The target was the LtfC/p132/Gp6 beta-sandwich domain-containing protein from Nocardia.

Target sequence: MPIGWRAIRDDIELTRGDFIASRTHPGGALPPGTTAEIVWGTKPSPTTWTATVEGDTVSWLEQQAAVALIPAGTPFVMWIHYPNAETSSTDDYEWVRGVARR

Starting minibinder sequence: SNEYVKSFKGSPEQRKAVEKLGKAVEKGDPRKLVAPAFIAERKFSPEPFLSIAQHLLAFLKSLGKKSEDFKLMVRFVSRLIDETSAKVAALQ

Modelled complex:
């Protein structure tokens, strides 16, 4: 894991179909209990797409009906949360920031 | 099922992947299938992975389920097969 994480600036391309995505963690296998999600700044409240984490892989699968609800230009943050046994909490990092593109 | 894994012809490592993907399908949650599938895709050359994905699709279709979750799994695996078939064709 690099020191002083900086969010990658990138947009998410959304089509009329399902959203299928994965990201490989560059540091190898993620600690057990690691979670991740994409949080869309939809109104009136945010929409969260929760990832599945396995090994070094963080993945999403959202069916086309859910994808259709995210307007072009909607901002998002892709979060990764590492467990922290010392605090009984998480270490939270913004992995990617951007907007929906259609 | 045990028959789905036993009917796959391949290396022990390939059969382990087949078993893992079958267990993911049996959980019934398409989101739990994605990471194992991509891990297998990265682990194997395109031709063995194509065989694994085709076997998984056959298993999915044999279950004959109509729920939106199962349809989503079928679409996901079908997409992997299409992309991997293109990679195999490019190697020829």
């Amino acid at each position: 894991m690099p020191i002083g994480w900086r969010a990658i600036r990138d947009d998410i391309e959304l089509t009329r179909g399902d959203f299928i995505a994965s990201r490989t963690h560059p540091g190898g296998a993620l600690p057990p209990g690691t979670t991740a999600e994409i949080v869309w700044g939809t109104k009136p409240s945010p929409t969260t797409w929760t990832a599945t984490v396995e090994g070094d892989t963080v993945s999403w699968l959202e069916q086309q009906a859910a994808v259709a609800l995210i307007p072009a230009g909607t901002p998002f943050v892709m979060w990764i949360h590492y467990p922290n046994a010392e605090t009984s909490s998480t270490d939270d990092y913004e992995w990617v920031r951007g907007v929906a593109r259609r | 099922s045990n028959e789905y894994v036993k009917s796959f012809k391949g290396s022990p490592e390939q059969r382990k992947a087949v078993e893992k993907l079958g267990k993911a399908v049996e959980k019934g949650d398409p989101r739990k299938l994605v990471a194992p599938a991509f891990i297998a895709e990265r682990k194997f050359s395109p031709e063995p992975f194509l065989s694994i994905a085709q076997h998984l699709l056959a298993f999915l279709k044999s279950l004959g389920k109509k729920s939106e979750d199962f349809k989503l799994m079928v679409r996901f695996v079908s997409r992997l097969i299409d992309e991997t078939s293109a990679k195999v064709a490019a190697l020829q």

Nothing was measured in the laboratory: the structures and the effect of each change were all computed predictions.

The first variant, E68→D/R75→Y, altered helix 5 of the binder, which served as the baseline in its starting form. E68 had grazed the target's Q63, and R75 had formed a salt bridge with the target's D18. Predicted binding was greatly reduced, and the complex could not be modelled reliably. Tyrosine cannot pair charges with aspartate, a plausible cause, although the two substitutions were not separated.

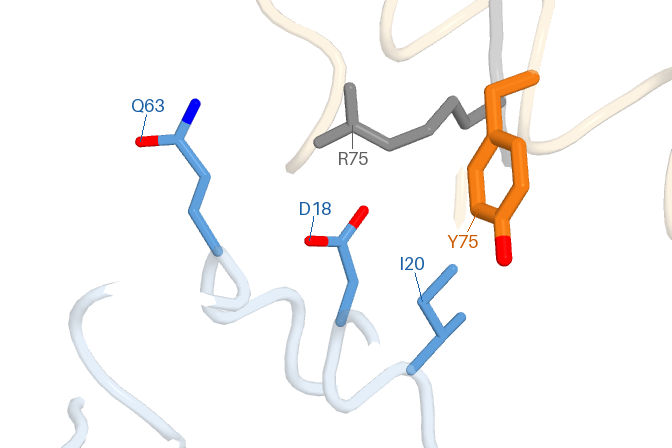
R75→Y near target D18, I20 and Q63, with the old side chain in gray, the new one in orange and target residues in blue. Only one of the repeated predictions is pictured each time, with dashes for its possible hydrogen bonds; a bond that most other predictions lack is treated as absent in the text.

K20→P/R31→D replaced two basic residues. K20, in helix 2, had paired with target E54. R31, in helix 3, had paired with target E62 and made hydrogen bonds involving T52 and the L61 backbone. The predicted effect was negative, with no dependable placement of the binder. Aspartate would probably repel E62, and proline could disturb helix 2.

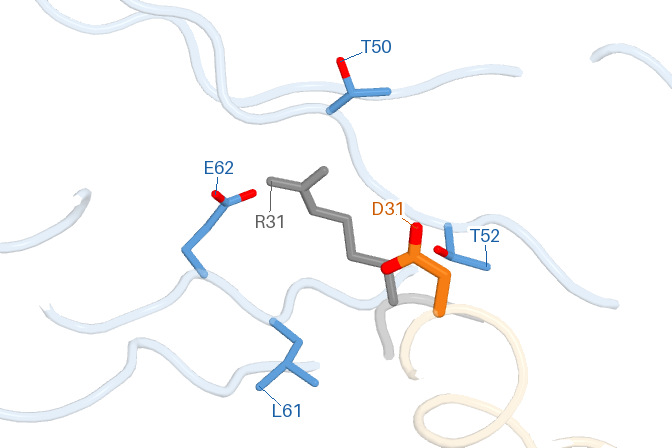
R31→D with target T50, T52, L61 and E62.

In helix 3, F38 had rested against target I20 and S22, and I39 against target E54 and T57. With F38→R/I39→F, predicted binding was reduced and the binding mode became uncertain. A charge beside the nonpolar I20, or a bulky ring in place of isoleucine, may have fitted poorly.

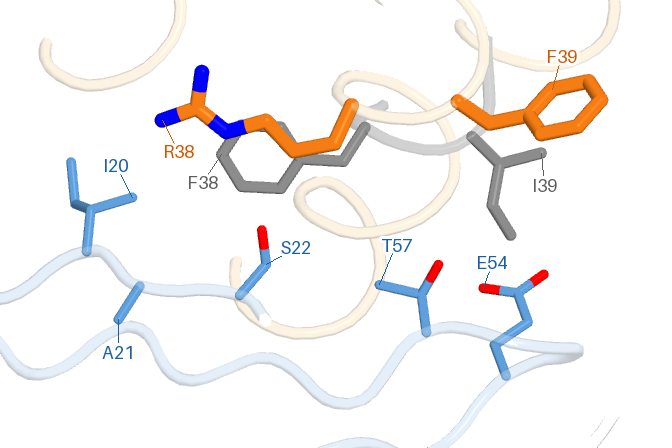
F38→R/I39→F with target I20, A21, S22, E54 and T57.

V34→Y/R42→N also changed helix 3. V34 had lain against target S59 and L61, while R42 had hydrogen-bonded to target T24 and T57 and formed a salt bridge with D56. The predicted effect was strongly negative, and no reliable complex emerged. Tyrosine may have crowded the target's strand, and asparagine lacks arginine's reach and charge.

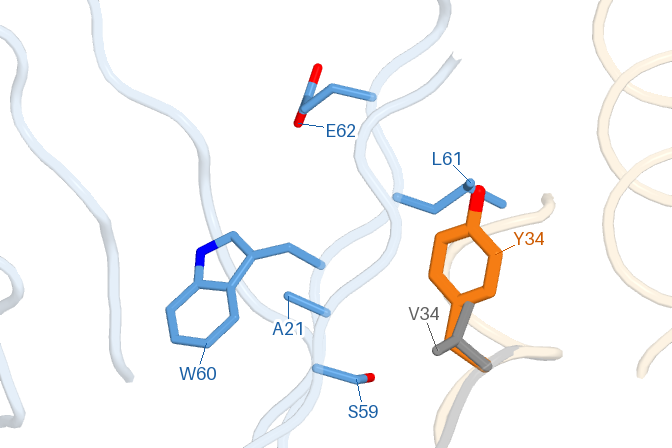
V34→Y, laid onto the baseline's pose, with target A21, S59, W60, L61 and E62.

The variant F38→L/R75→Q shrank the side chain on target I20 and S22 and neutralized the partner of target D18. Predicted binding was sharply reduced, leaving the binder's position unresolved. Glutamine can form hydrogen bonds but not a salt bridge, so a second failure involving R75 suggested that this pairing mattered.

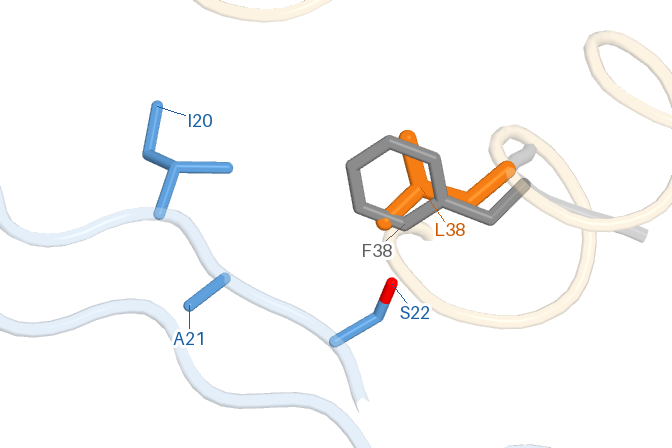
F38→L with target I20, A21 and S22.

K20→F, made alone, removed the lysine that had paired with target E54. Predicted binding was improved, and this variant became the baseline. The phenylalanine only brushed E54, and binder L72 lost its contact with target D18. These contacts did not explain the gain, but they showed that the K20 salt bridge was dispensable in the model.

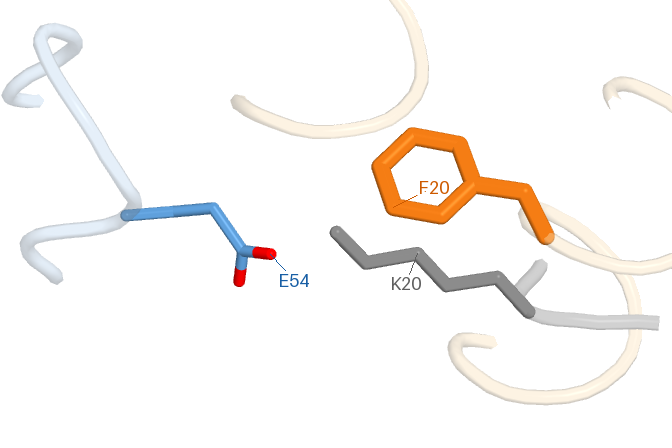
K20→F with target E54.

Next, R42→H/R75→K replaced the arginine that reached target T24, D56 and T57 and the one that paired with target D18. The predicted effect was strongly negative, without a trustworthy structure of the complex. Histidine is shorter and mostly uncharged, while lysine keeps the charge but lacks arginine's flat, multiply hydrogen-bonding tip. Either could have been responsible.

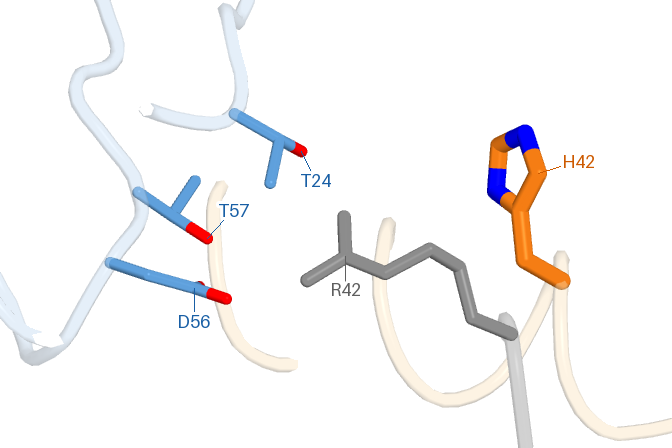
R42→H with target T24, D56 and T57.

P30→E/E68→Q involved two peripheral positions: P30, in helix 3, had skimmed target L61, and E68 had no consistent partner in this baseline. Predicted binding was reduced, and the docking was uncertain. Such sparse contacts offered little explanation, though proline may have helped shape the start of its helix.

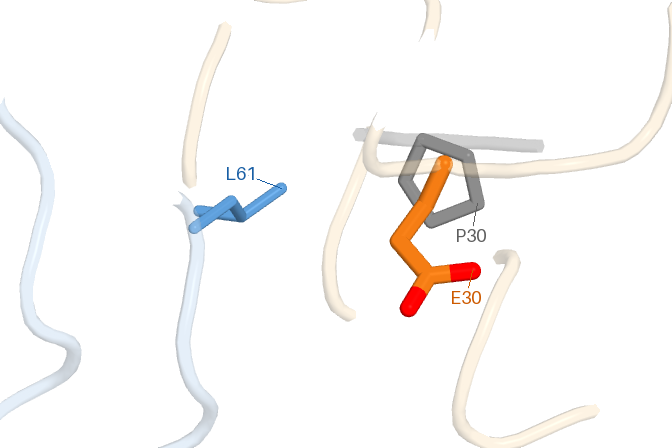
P30→E with target L61.

A35, in helix 3, had sat against target E54 and T57, and R75 still paired with target D18. For A35→G/R75→P, the predicted effect was strongly negative and no convincing arrangement was found. Glycine and proline both tend to destabilize helices, so damage to the fold may have compounded the loss of the salt bridge.

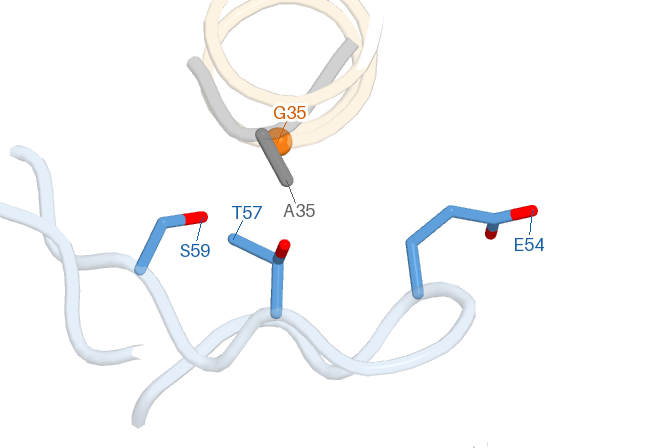
A35→G with target E54, T57 and S59.

F20→K/A35→P restored the original lysine where phenylalanine had brushed target E54, and replaced the alanine next to target E54 and T57. Predicted binding was greatly reduced, with no settled binding mode. Because the starting design had docked with lysine, suspicion fell mainly on proline, which could distort helix 3 where it met the target.

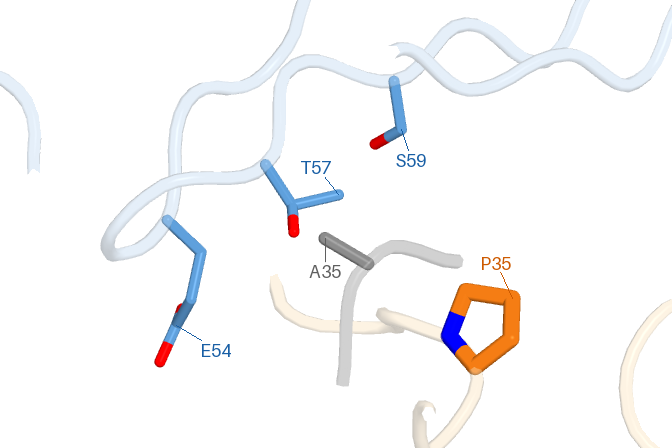
A35→P, laid onto the baseline's pose, with target E54, T57 and S59.

F76 and R79, a turn apart in helix 5, had both leaned on target I20. The variant F76→Q/R79→E had a strongly negative predicted effect and could not be placed with confidence. Glutamine probably covered I20 less well than a nonpolar ring, and glutamate brought a negative charge near the target's D18.

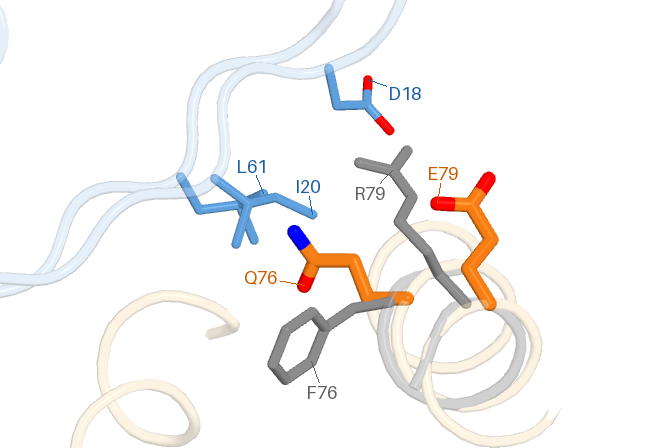
F76→Q/R79→E, laid onto the baseline's pose, with target D18, I20 and L61.

P36→L/A53→L changed a helix 3 proline that touched target E54 and a helix 4 alanine with no regular target contact. The predicted effect was positive, and both substitutions entered the baseline. L36 still touched E54, and L53 stayed out of the interface. Binder K32 gained a salt bridge with E54, binder A35 moved from target T57 to T52, and binder V34 lost contact with target S59. Removing proline may have let helix 3 settle differently, or L53 may have supported the fold; neither was tested alone.

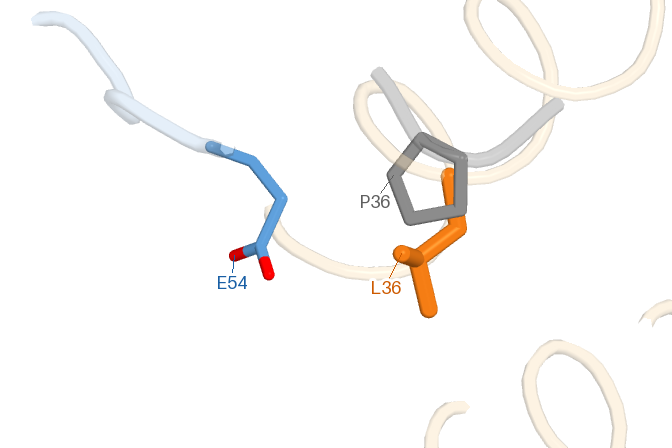
P36→L with target E54.

The variant R31→P/L36→A shortened the leucine on target E54 and removed an arginine that now paired with target E62, lay against L61 and hydrogen-bonded to the backbones of T50 and L61. Predicted binding was heavily reduced, and the modelled complex was unreliable. Proline could supply none of those polar interactions, a likely cause, though the smaller residue at 36 may have contributed.

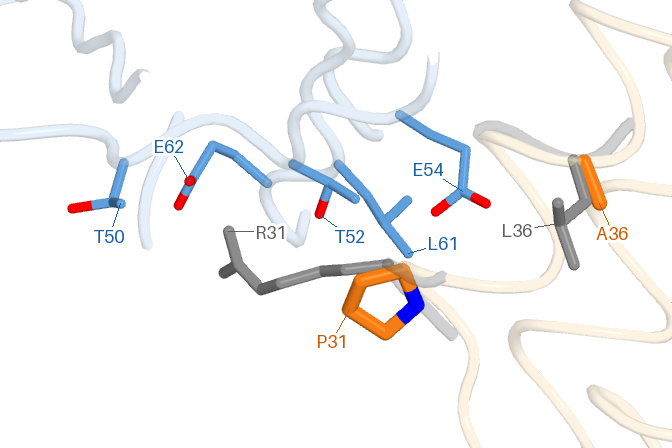
R31→P/L36→A with target T50, T52, E54, L61 and E62.

A35→L/R42→L placed leucines where alanine had touched target T52 and arginine had engaged target T24, D56 and T57. The predicted effect was strongly negative, and the binder found no well-defined position. Leucine could not reproduce the polar network of R42, and it may also have fitted awkwardly at 35.

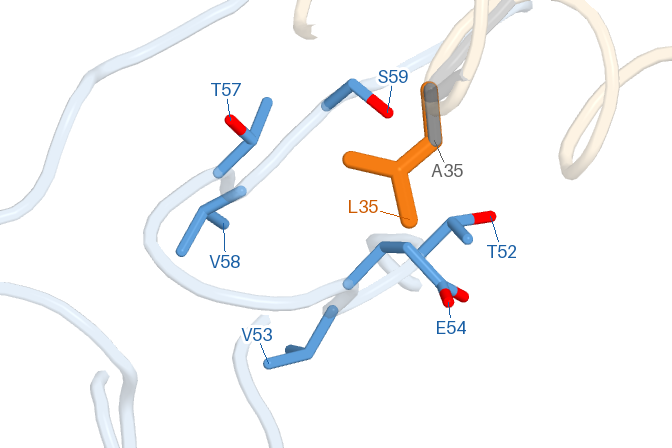
A35→L, laid onto the baseline's pose, with target T52, V53, E54, T57, V58 and S59.

F76→Y added only a hydroxyl group to the ring that lay on target I20. Predicted binding was greatly reduced. Tyrosine still touched I20, but the binder shifted and its R79 lost contact with that residue. The site apparently had little room for an extra polar group.

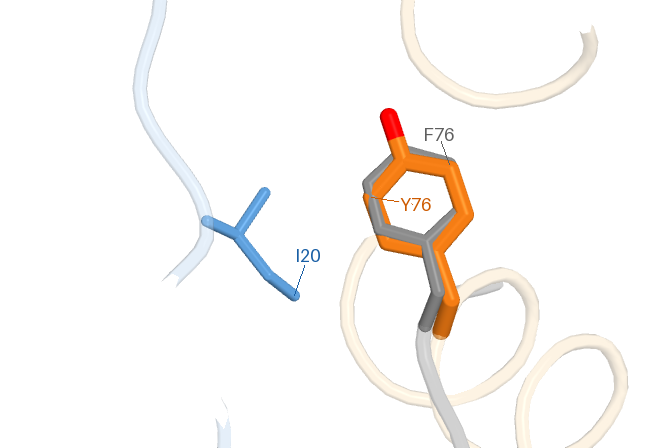
F76→Y with target I20.

V34→A/F38→L trimmed two helix 3 side chains, the first on target L61 and the second on target I20 and S22. Predicted binding was improved, and the pair was carried into the baseline. A34 kept the L61 contact, while L38 only lightly touched target I20, A21, S22 and S59. Binder R79 gained a hydrogen bond to the backbone of target D18, and binder P30 drew away from L61. Smaller side chains may together have allowed better seating. The tolerance of leucine here also pointed to R75→Q as the likelier problem in the earlier F38→L variant.

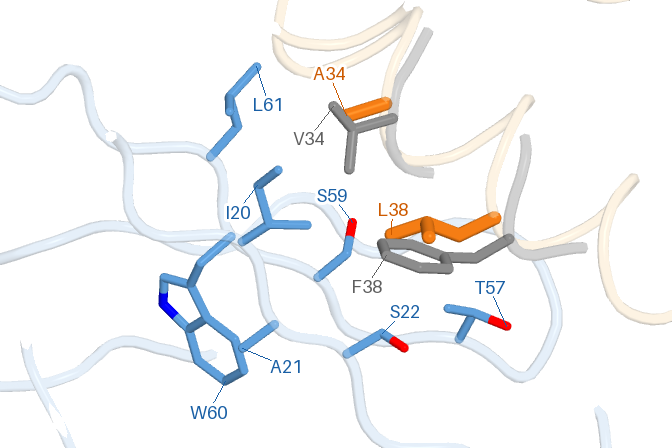
V34→A/F38→L with target I20, A21, S22, T57, S59, W60 and L61.

R31→Y/R75→Q exchanged the arginine that bound target E62 and the L61 backbone, along with the one that bound target D18. The predicted effect was strongly negative, and no credible complex resulted. Two neutral residues probably could not make up for two lost salt bridges.

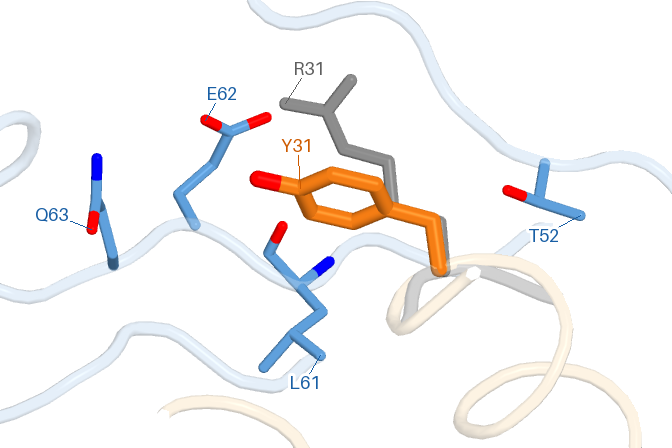
R31→Y, laid onto the baseline's pose, with target T52, L61, E62 and Q63.

In F20→K/A35→I, the phenylalanine being replaced no longer had a lasting target contact, and the alanine had touched target T52. Predicted binding was essentially unchanged, so the baseline was kept. K20 found no steady partner, whereas I35 spread across target T52, V53, E54, T57, V58 and S59. A larger residue could thus fit at 35, but its added contacts either brought little or were offset by the return to lysine.

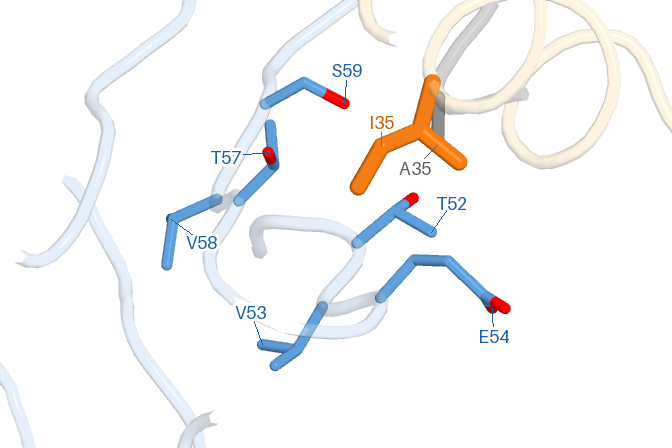
A35→I with target T52, V53, E54, T57, V58 and S59.

A35→L/F76→M replaced the alanine on target T52 and the ring on target I20. Predicted binding was greatly reduced. L35 reached target T52, V53 and E54, and M76 touched target I20 and L61. Binder L38 settled onto target A21 and S22, but binder L36 and I39 both lost E54. Leucine may have displaced its neighbours, or flexible methionine may have been a poor substitute for the rigid ring.

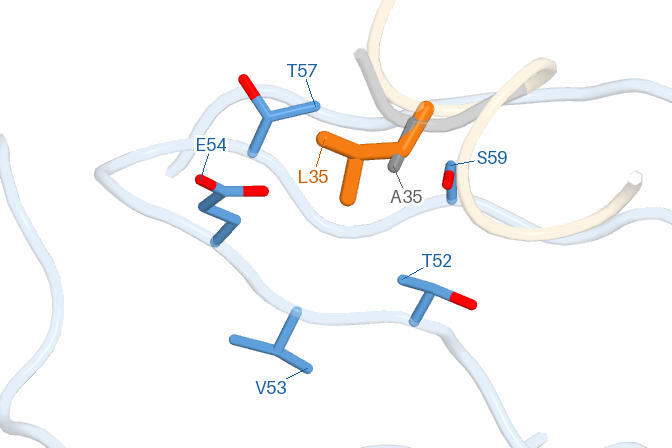
A35→L with target T52, V53, E54, T57 and S59.

The best design overall carried K20→F/V34→A/P36→L/F38→L/A53→L. Its interface was modelled with confidence, and its predicted binding was greatly improved over the start.

Final sequence: SNEYVKSFKGSPEQRKAVEFLGKAVEKGDPRKLAALALIAERKFSPEPFLSILQHLLAFLKSLGKKSEDFKLMVRFVSRLIDETSAKVAALQ

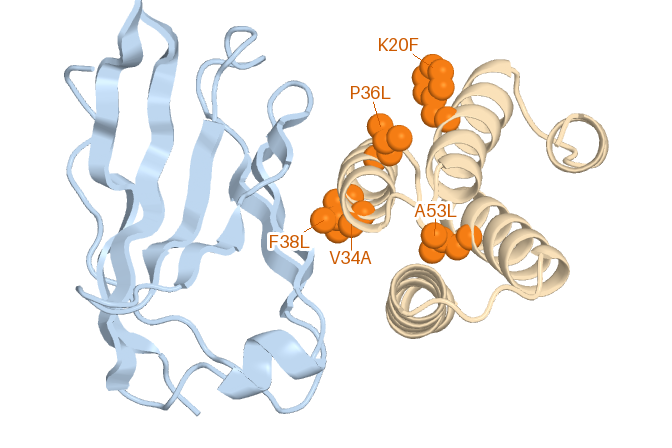
The final complex, with the target in pale blue, the binder in pale orange and the side chains that differ from the start as orange spheres.

The predictions favored a binder that used helices 3 and 5 to meet the target's acidic residues with long, basic side chains. Binder R31 paired with target E62 and bonded to the L61 backbone, R42 engaged target D56, T24 and T57, and R75 paired with target D18. Every variant that replaced one of these arginines fared worse, although each also carried a second substitution. Binder K32 added a salt bridge to target E54, and R79 bonded to the backbone of target D18 while resting on I20.

Between these charges, the predictions favored nonpolar side chains of suitable size. Binder F76 covered target I20, and even tyrosine was a poor replacement. Binder L72 lay against target D18, L61 and Q63, L36 against E54, and I39 against E54 and T57. Alanine at binder position 34, on target L61, did well together with leucine at 38, and alanine at 35 sufficed against T52. F20 and L53 were retained without steady target contacts.

The changes to avoid, on these predictions, were loss of the three anchoring arginines, polar groups at binder position 76 and new prolines in the helices. Leucine at 35 appeared only in variants that did much worse, and extra contacts alone were no guarantee of better predicted binding.